# An antibody Fv on the helical surface of FliS

The surface this antibody Fv covers on FliS, a flagellar secretion chaperone from Negativicutes, is largely helical and mixes charged side chains with hydrophobic patches. All structures and outcomes described here come from computation, with no affinity measured.

Target: MNANTTANAYKNQQIMTASPENLTLMLYNGAIRFVNESIKALELGDKEKSHSANLRAQDIVREFMCTLDMKIEMSKTWLALYDYIEHCLIQGNIKKDIQQLSEAKNMLTEMRDTWVEAMKLVRSNRAVAR

Starting design: VH: EVQLVESGGGLVQPGGSLRLSCAASGFTFSNSAMNWVRQAPGKGLEWVGQIGNKLLNYTTHYAESVKGRFTISRDDSKNSLYLQMNSLKTEDTAVYYCARFGSFPYEPHYWGQGTTVTVSS VL: DIVMTQTPLSLSVTPGQPASISCKSSQSLVDYFGYTLLNWVLQKPGQSPQRLIYEAAYRDSGVPDRFSGSGSGTDFTLKISRVEAEDVGVYYCMQSEDLTTFGQGTKLEIK

Predicted starting complex, target first:
């Protein structure tokens, strides 16, 4: 118990001191985790737990949309994808549709992996958008 | 099972052109940045270039030794990577590998078997 | 461009003896996320390259524990505690922090 409490405090400290790029990666992984929790809860018949996890995922996706730099051409494509992901999360929550939740998870995973690649290029001063 | 299969190698004269293909299967090709790596006879590995995925707007980067002569492209609907090589030199003689290095360091590397390009008169 | 410098370029080892290969990068290989983007890659005779070590120190699946990697920042070492006949080939360090660059390679032979 005390070791887990200490580990949780350390994790929270890491989040508070993370770079913006690391925070974004942590948020992607958090959103994917919440979608997974929502799916698992539906498989077990726990609609309330599924709803709560889904809302947490939606909050993260809305944050991504709000923080996009629209001066970058790629942001138009990413905004459209985030909007579609939000739609999948909302409809999947209303209909209790695991297929739409899985679609949201797959797209979040693709966008997370692309974010990591983009940040490598930005750090090296390589052009990512044209 | 993951596979990368290169094709299109052969003998070509200096100044000529050649187009290499790489057919991918067993992983989500469309999400991956893809690379070409070459190895001249008796020499080490040399990175040739890469192409990003659709969300990276298919941006390409090249080693200085091939800039302006080589063009990397991809067709995600066919799970295929391409290398167009123009103005070939004898120094371009090598085995050419198609490779996927992943977004995270713990992801597996995938390599093809290679296809041989020989540039000689 | 990040330059990767390996030493030695050739190594002849009696079976059962240790081997050590050094790799130095011209710039730090630590990325935005704190990963050290240094790989060790082995190309056995007649084969495609295969990764042995990622993040400087983590063995890939199926790699024997006699292989170990260490180092940080710009200085890296691959060690083989007891060389076996199957270890022959060319070893490359490979960076993925800024695109991709390979070291010159170290040819390992059994005497």
């Amino acid at each position: 118990m005390n070791a887990n409490t200490t580990a949780n405090a350390y994790k929270n400290q890491q989040i508070m001191t993370a770079s913006p790029e690391n925070l974004t990666l942590m948020l992607y992984n958090g959103a994917i985790r919440f979608v997974n929790e929502s799916i698992k809860a539906l498989e077990l018949g726990d609609k309330e737990k599924s709803h709560s996890a889904n809302l947490r995922a939606q909050d993260i996706v809305r944050e991504f949309m709000c923080t996009l730099d629209m001066k970058i051409e790629m942001s138009k494509t990413w905004l459209a994808l985030y909007d579609y992901i939000e739609h999948c999360l909302i409809q999947g929550n209303i209909k209790k549709d695991i297929q739409q939740l899985s679609e949201a998870k797959n797209m979040l995973t693709e966008m997370r992996d692309t974010w990591v690649e983009a940040m490598k290029l930005v750090r090296s001063n390589r052009a990512v958008a044209r | 099972e993951v596979q990368l299969v290169e094709s299109g190698g052969g003998l070509v004269q200096p100044g000529g052109s050649l187009r290499l293909s790489c057919a991918a299967s067993g992983f989500t090709f469309s999400n991956s940045a893809m690379n070409w790596v070459r190895q001249a006879p008796g020499k080490g590995l040399e990175w040739v270039g890469q192409i990003g995925n659709k969300l990276l707007n298919y941006t390409t980067h090249y080693a200085e030794s091939v800039k302006g002569r080589f063009t990397i492209s991809r067709d995600d609907s066919k799970n295929s990577l391409y290398l167009q090589m123009n103005s070939l030199k004898t120094e371009d003689t090598a085995v050419y590998y198609c490779a996927r290095f992943g977004s995270f360091p713990y992801e597996p590397h995938y390599w093809g078997q290679g296809t041989t390009v020989t540039v000689s008169s | 461009d990040i330059v990767m410098t390996q030493t030695p370029l050739s190594l002849s080892v009696t079976p059962g003896q240790p081997a050590s290969i050094s790799c130095k990068s011209s710039q730090s290989l630590v990325d935005y996320f704190g990963y050290t983007l240094l790989n060790w890659v082995l190309q056995k005779p007649g084969q495609s390259p295969q990764r042995l070590i990622y993040e400087a120190a983590y063995r890939d699946s199926g790699v024997p524990d006699r292989f170990s990697g260490s180092g940080s920042g710009t200085d890296f070492t691959l060690k083989i505690s007891r060389v076996e006949a199957e270890d022959v080939g060319v070893y490359y360090c490979m960076q993925s922090e800024d695109l991709t660059t390979f070291g010159q390679g170290t040819k390992l032979e059994i005497k």

Numbering runs sequentially along each chain. H: and L: mark the binder's heavy and light chains, and unprefixed residues belong to FliS. Each trial is compared with the reference, the best design so far.

## Trial 1

Together, H:N31H and H:S103N are predicted to destabilize the complex. In the reference, H:Asn31 of CDR-H1 rests against Glu110, while H:Ser103 of CDR-H3 hydrogen-bonds to Glu117 and the Asp113 backbone. Larger side chains may fit poorly, but the variant's placement is too uncertain to tell.

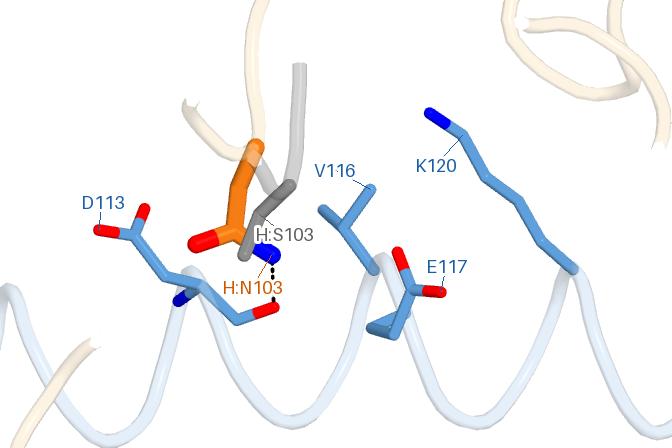
H:S103N, with the old side chain gray, the new one orange, and target residues Asp113, Val116, Glu117 and Lys120 blue. These views use one predicted model apiece and draw its polar contacts as dashes; the text follows the consensus of the predictions, so the two can differ.

## Trial 2

With H:S103G and L:Y32T, predicted binding is weaker. Glycine removes the hydrogen-bonding hydroxyl of H:Ser103, and threonine replaces a CDR-L1 ring lying against Glu21, Met119 and Arg123. Either loss could matter, and no reliable pose emerges.

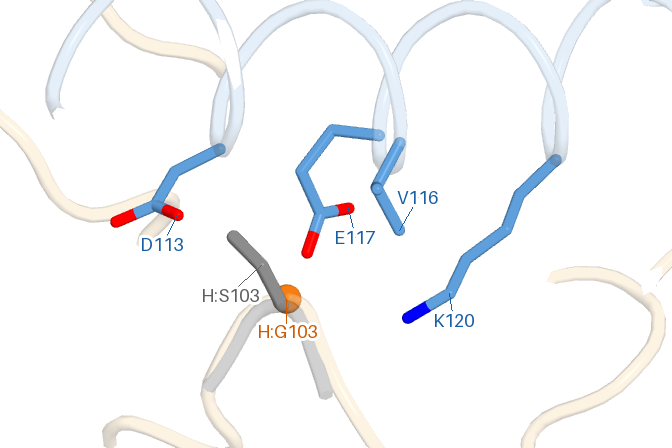
H:S103G overlaid on the reference pose, near Asp113, Glu117 and Lys120.

## Trial 3

The CDR-H2 changes H:L55S and H:N57F make the modelled interface deteriorate. H:Leu55 contacts Leu81, Glu110, Met111 and Thr114, whereas H:Asn57 only grazes Arg130. Lost hydrophobic packing is a plausible cause, although the new contacts are unresolved.

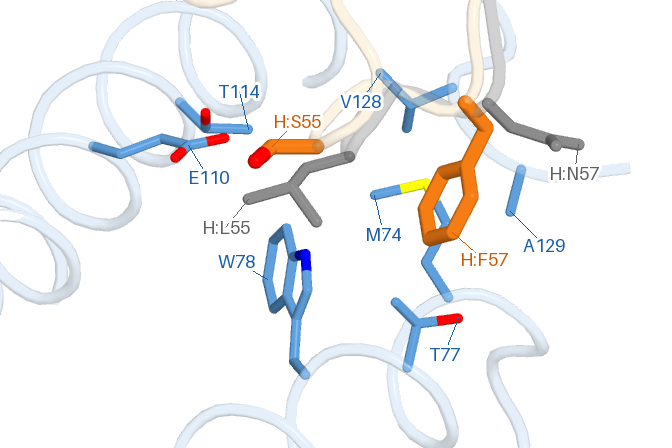
H:L55S and H:N57F overlaid on the reference pose, with Trp78, Glu110, Thr114 and Val128.

## Trial 4

Combining H:A33Q with H:E107S greatly improves the modelled interface. H:Glu107 in CDR-H3 holds a negative charge close to Asp113; serine instead hydrogen-bonds to both Asp113 and Arg112. In CDR-H1, where alanine has no steady partner, H:Gln33 bonds to the Asp113 backbone and lies against Glu117.

The pose shifts: H:Ser32 gains a hydrogen bond to Glu110 and H:Leu55 reaches Met74 and Thr77, while H:Ser103 loses its bond to Glu117. Relieved repulsion and new hydrogen bonds may both contribute. The two changes are carried forward in the new reference.

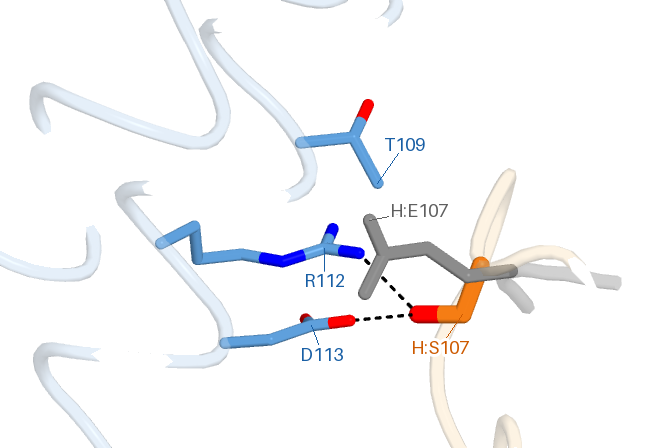
H:E107S beside Thr109, Arg112 and Asp113, with the old binder overlaid on the new pose.

## Trial 5

After H:L55I and H:P105N, predicted binding is much weaker. H:Leu55 sits against Met74, Thr77, Trp78, Leu81 and Thr114, and the H:Pro105 backbone hydrogen-bonds to Arg112. Different branching could disturb the packing, or losing proline could loosen CDR-H3, but no dependable structure settles the question.

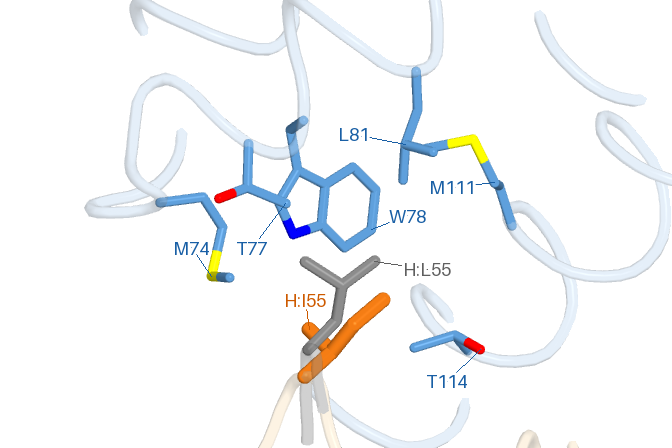
H:L55I among Met74, Trp78, Leu81 and Thr114.

## Trial 6

H:S32Y and L:Y35V are predicted to destabilize the complex severely. They replace the serine bonded to Glu110 and a CDR-L1 tyrosine that touches Leu25 and bonds to Asn29. The resulting pose is uncertain, but tyrosine may crowd the serine's site, and valine has no hydroxyl to offer Asn29.

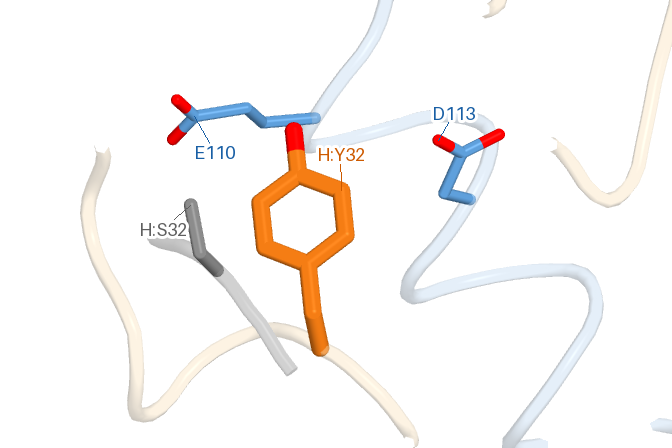
H:S32Y beside Glu110 and Asp113.

## Trial 7

H:L55V with L:F33Y leaves predicted binding about the same. Valine keeps Met74, Trp78 and Thr114 but gives up Thr77 and Leu81. In CDR-L1, tyrosine retains most of phenylalanine's packing, exchanges Met119 for Trp115 and adds a hydrogen bond to Glu21. The changes may be neutral or may offset each other, and neither is kept.

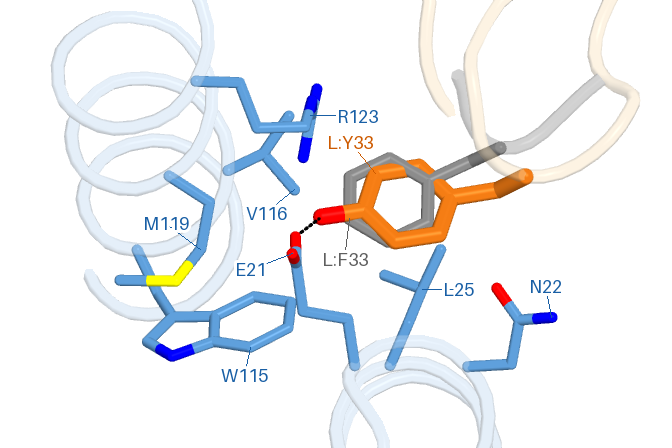
L:F33Y among Glu21, Asn22, Leu25 and Trp115.

## Trial 8

Under H:L55Y and H:Y106N, the modelled interface deteriorates. H:Tyr55 holds Thr77, Trp78 and Leu81 but loses Met74 and Thr114. In CDR-H3, H:Tyr106 leans on Ile32 and hydrogen-bonds to Asn36, whereas asparagine merely brushes Ile32 and Thr109. H:Gln33 also loses its bond to Asp113, so the cost may be spread over several sites.

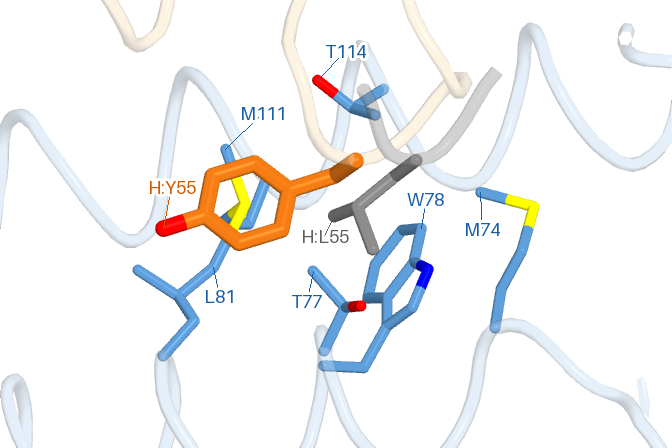
H:L55Y among Met74, Thr77, Trp78 and Leu81.

## Trial 9

H:T28N and H:L55W make predicted binding far weaker. H:Thr28 in CDR-H1 scarcely reaches Glu103, while H:Leu55 is well packed around Trp78. Excess bulk from tryptophan is a reasonable suspicion, though the variant cannot be placed with confidence.

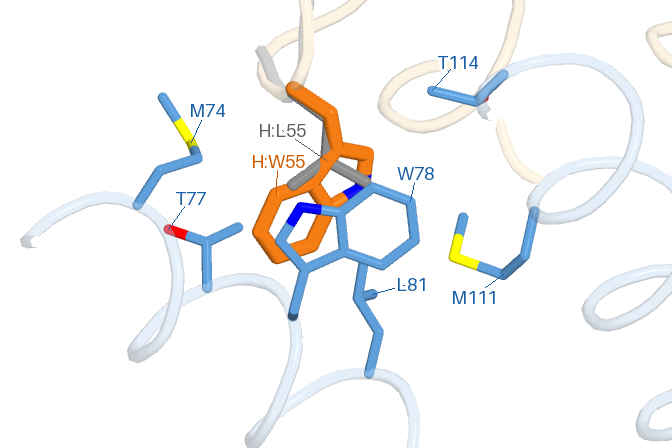
H:L55W overlaid on the reference pose, near Met74, Trp78 and Leu81.

## Trial 10

With H:Q33Y and H:T59L, the modelled interface deteriorates sharply. H:Gln33 bonds to the Asp113 backbone, and H:Thr59 in CDR-H2 only skims Leu121. A rigid ring may be unable to reproduce glutamine's bond, but the new geometry remains undetermined.

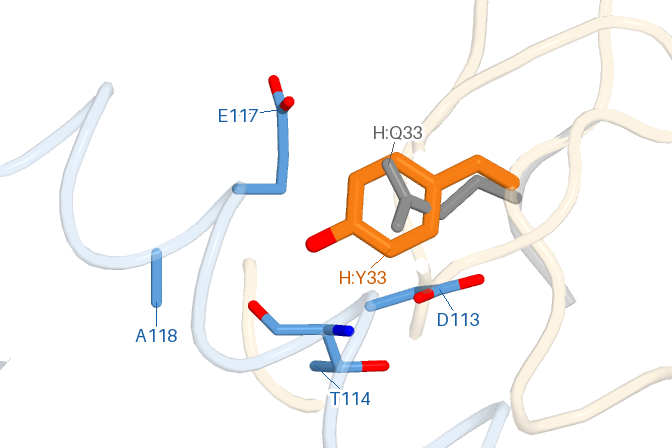
H:Q33Y overlaid on the reference pose, near Asp113, Thr114 and Glu117.

## Trial 11

The pair H:T59I and H:R100L is predicted to destabilize the complex greatly. H:Thr59 is peripheral, but H:Arg100 in CDR-H3 forms salt bridges with Glu110 and Asp113. Leucine cannot pair with these acids, which may explain why no convincing pose remains.

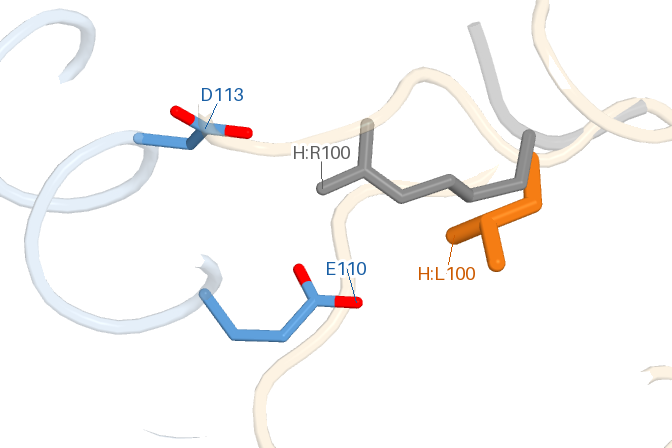
H:R100L overlaid on the reference pose, beside Glu110 and Asp113.

## Trial 12

H:N31L and L:F33W are predicted to stabilize the complex. Where asparagine touches only Glu110, H:Leu31 also reaches the hydrophobic Leu81, Met107 and Met111. L:Trp33 keeps phenylalanine's contacts with Glu21, Asn22, Leu25, Val116 and Met119, adding Trp115 and a hydrogen bond to Asn22.

CDR-H3 adjusts too: H:Ser103 regains its bond to Glu117, while H:Pro105 and H:Tyr106 lose theirs to Arg112 and Asn36. Broader nonpolar packing plausibly outweighs these losses, though neither change can be credited alone. This variant becomes the reference.

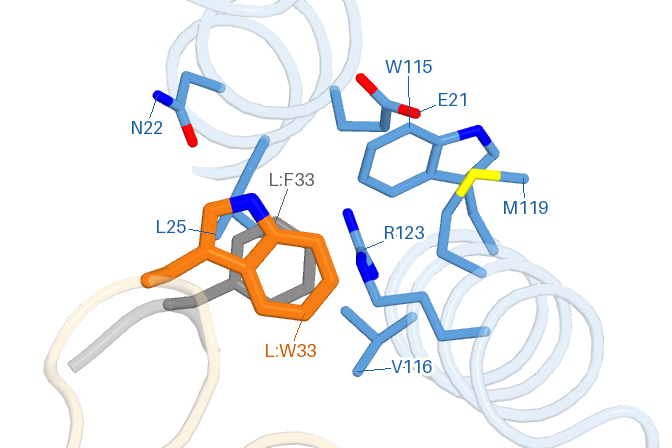
L:F33W among Asn22, Leu25, Trp115, Val116 and Met119.

## Trial 13

Following H:R100M and H:S107G, predicted binding is much weaker. Methionine forfeits the salt bridges and hardly meets Glu110, and glycine loses serine's bonds to Arg112 and Asp113. The hydrogen bonds from H:Ser32 and H:Gln33 also vanish, suggesting an interdependent polar network.

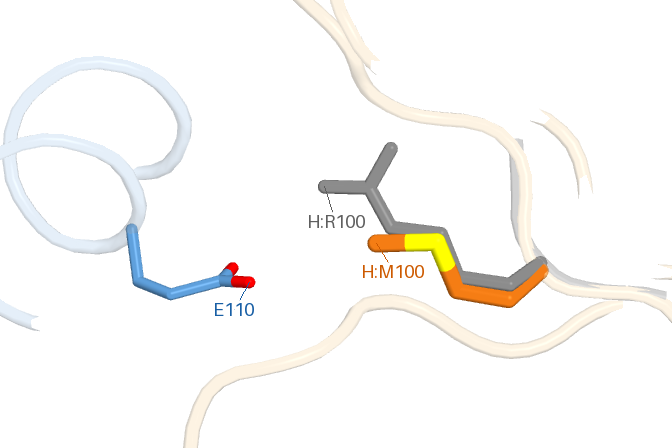
H:R100M beside Glu110, with the old binder overlaid on the new pose.

## Trial 14

H:L31V and L:W33H have little net effect on predicted stability. Valine keeps leucine's partners except Met111. Histidine hydrogen-bonds to Glu21 and Asn22 but no longer reaches Trp115, Val116 or Met119. The added bond, with new packing by H:Thr28 and H:Tyr106, may compensate for the smaller side chains. The reference stands.

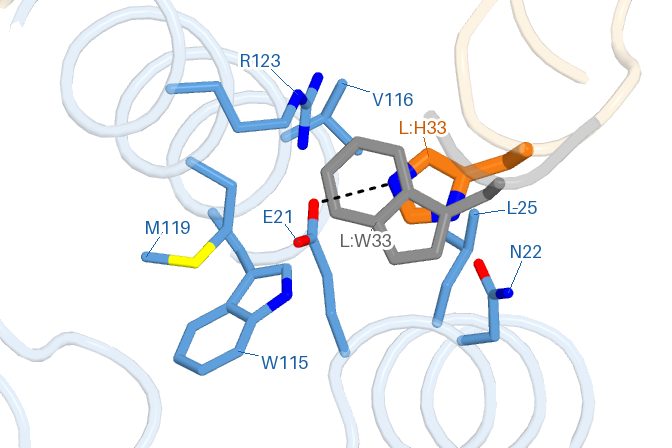
L:W33H among Glu21, Asn22, Leu25 and Trp115.

## Trial 15

With H:F104L and L:Y32I, predicted binding is essentially unchanged. H:Leu104 keeps Arg112 but loses phenylalanine's contacts with Leu25 and Asn29 and its backbone bond to Asp113. L:Ile32 rests on Arg123, as tyrosine does. Renewed contacts from H:Pro105 and H:Tyr106 may balance the losses. Neither change is retained.

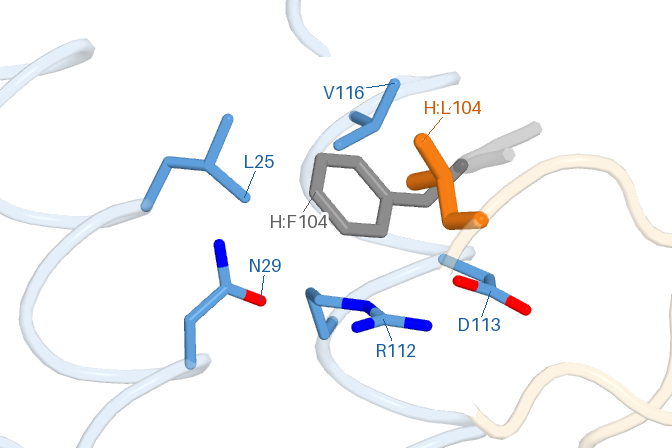
H:F104L near Leu25, Asn29, Arg112 and Asp113.

## What FliS asks of a binder

The best design is that of trial 12, carrying H:N31L, H:A33Q, H:E107S and L:F33W. Its predicted binding is far stronger than the starting design's, and its interface is modelled with confidence.

Final design: VH: EVQLVESGGGLVQPGGSLRLSCAASGFTFSLSQMNWVRQAPGKGLEWVGQIGNKLLNYTTHYAESVKGRFTISRDDSKNSLYLQMNSLKTEDTAVYYCARFGSFPYSPHYWGQGTTVTVSS VL: DIVMTQTPLSLSVTPGQPASISCKSSQSLVDYWGYTLLNWVLQKPGQSPQRLIYEAAYRDSGVPDRFSGSGSGTDFTLKISRVEAEDVGVYYCMQSEDLTTFGQGTKLEIK

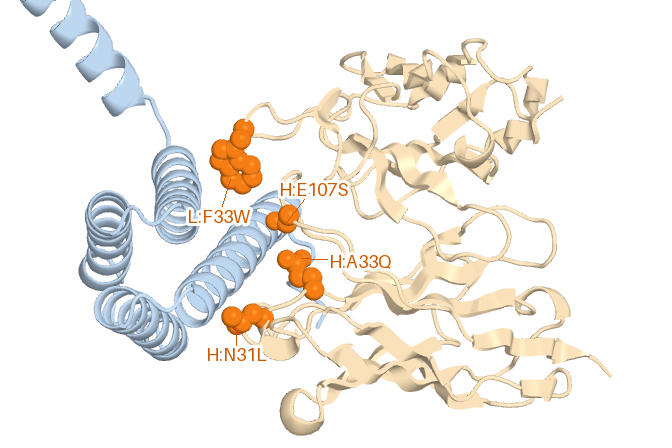
The final complex, with FliS pale blue, the binder pale orange and side chains that differ from the start as orange spheres.

The predictions favor a polar network around Glu110 and Asp113: positively charged H:Arg100, small hydroxyl side chains at H:32 and H:107, and glutamine at H:33 reaching the target backbone. Beside it, they favor medium-sized aliphatic residues at H:31 and H:55 for the patch around Leu81. At L:33 they favor a ring against Glu21, Asn22 and Leu25, with tryptophan in the best design and histidine in a comparable one. H:104 and L:32 appear to tolerate smaller aliphatic side chains.

Because the changes come in pairs, the cautions are inferences: avoid a negative charge facing Asp113, loss of the arginine at H:100, and bulky rings at H:32, H:33 or H:55.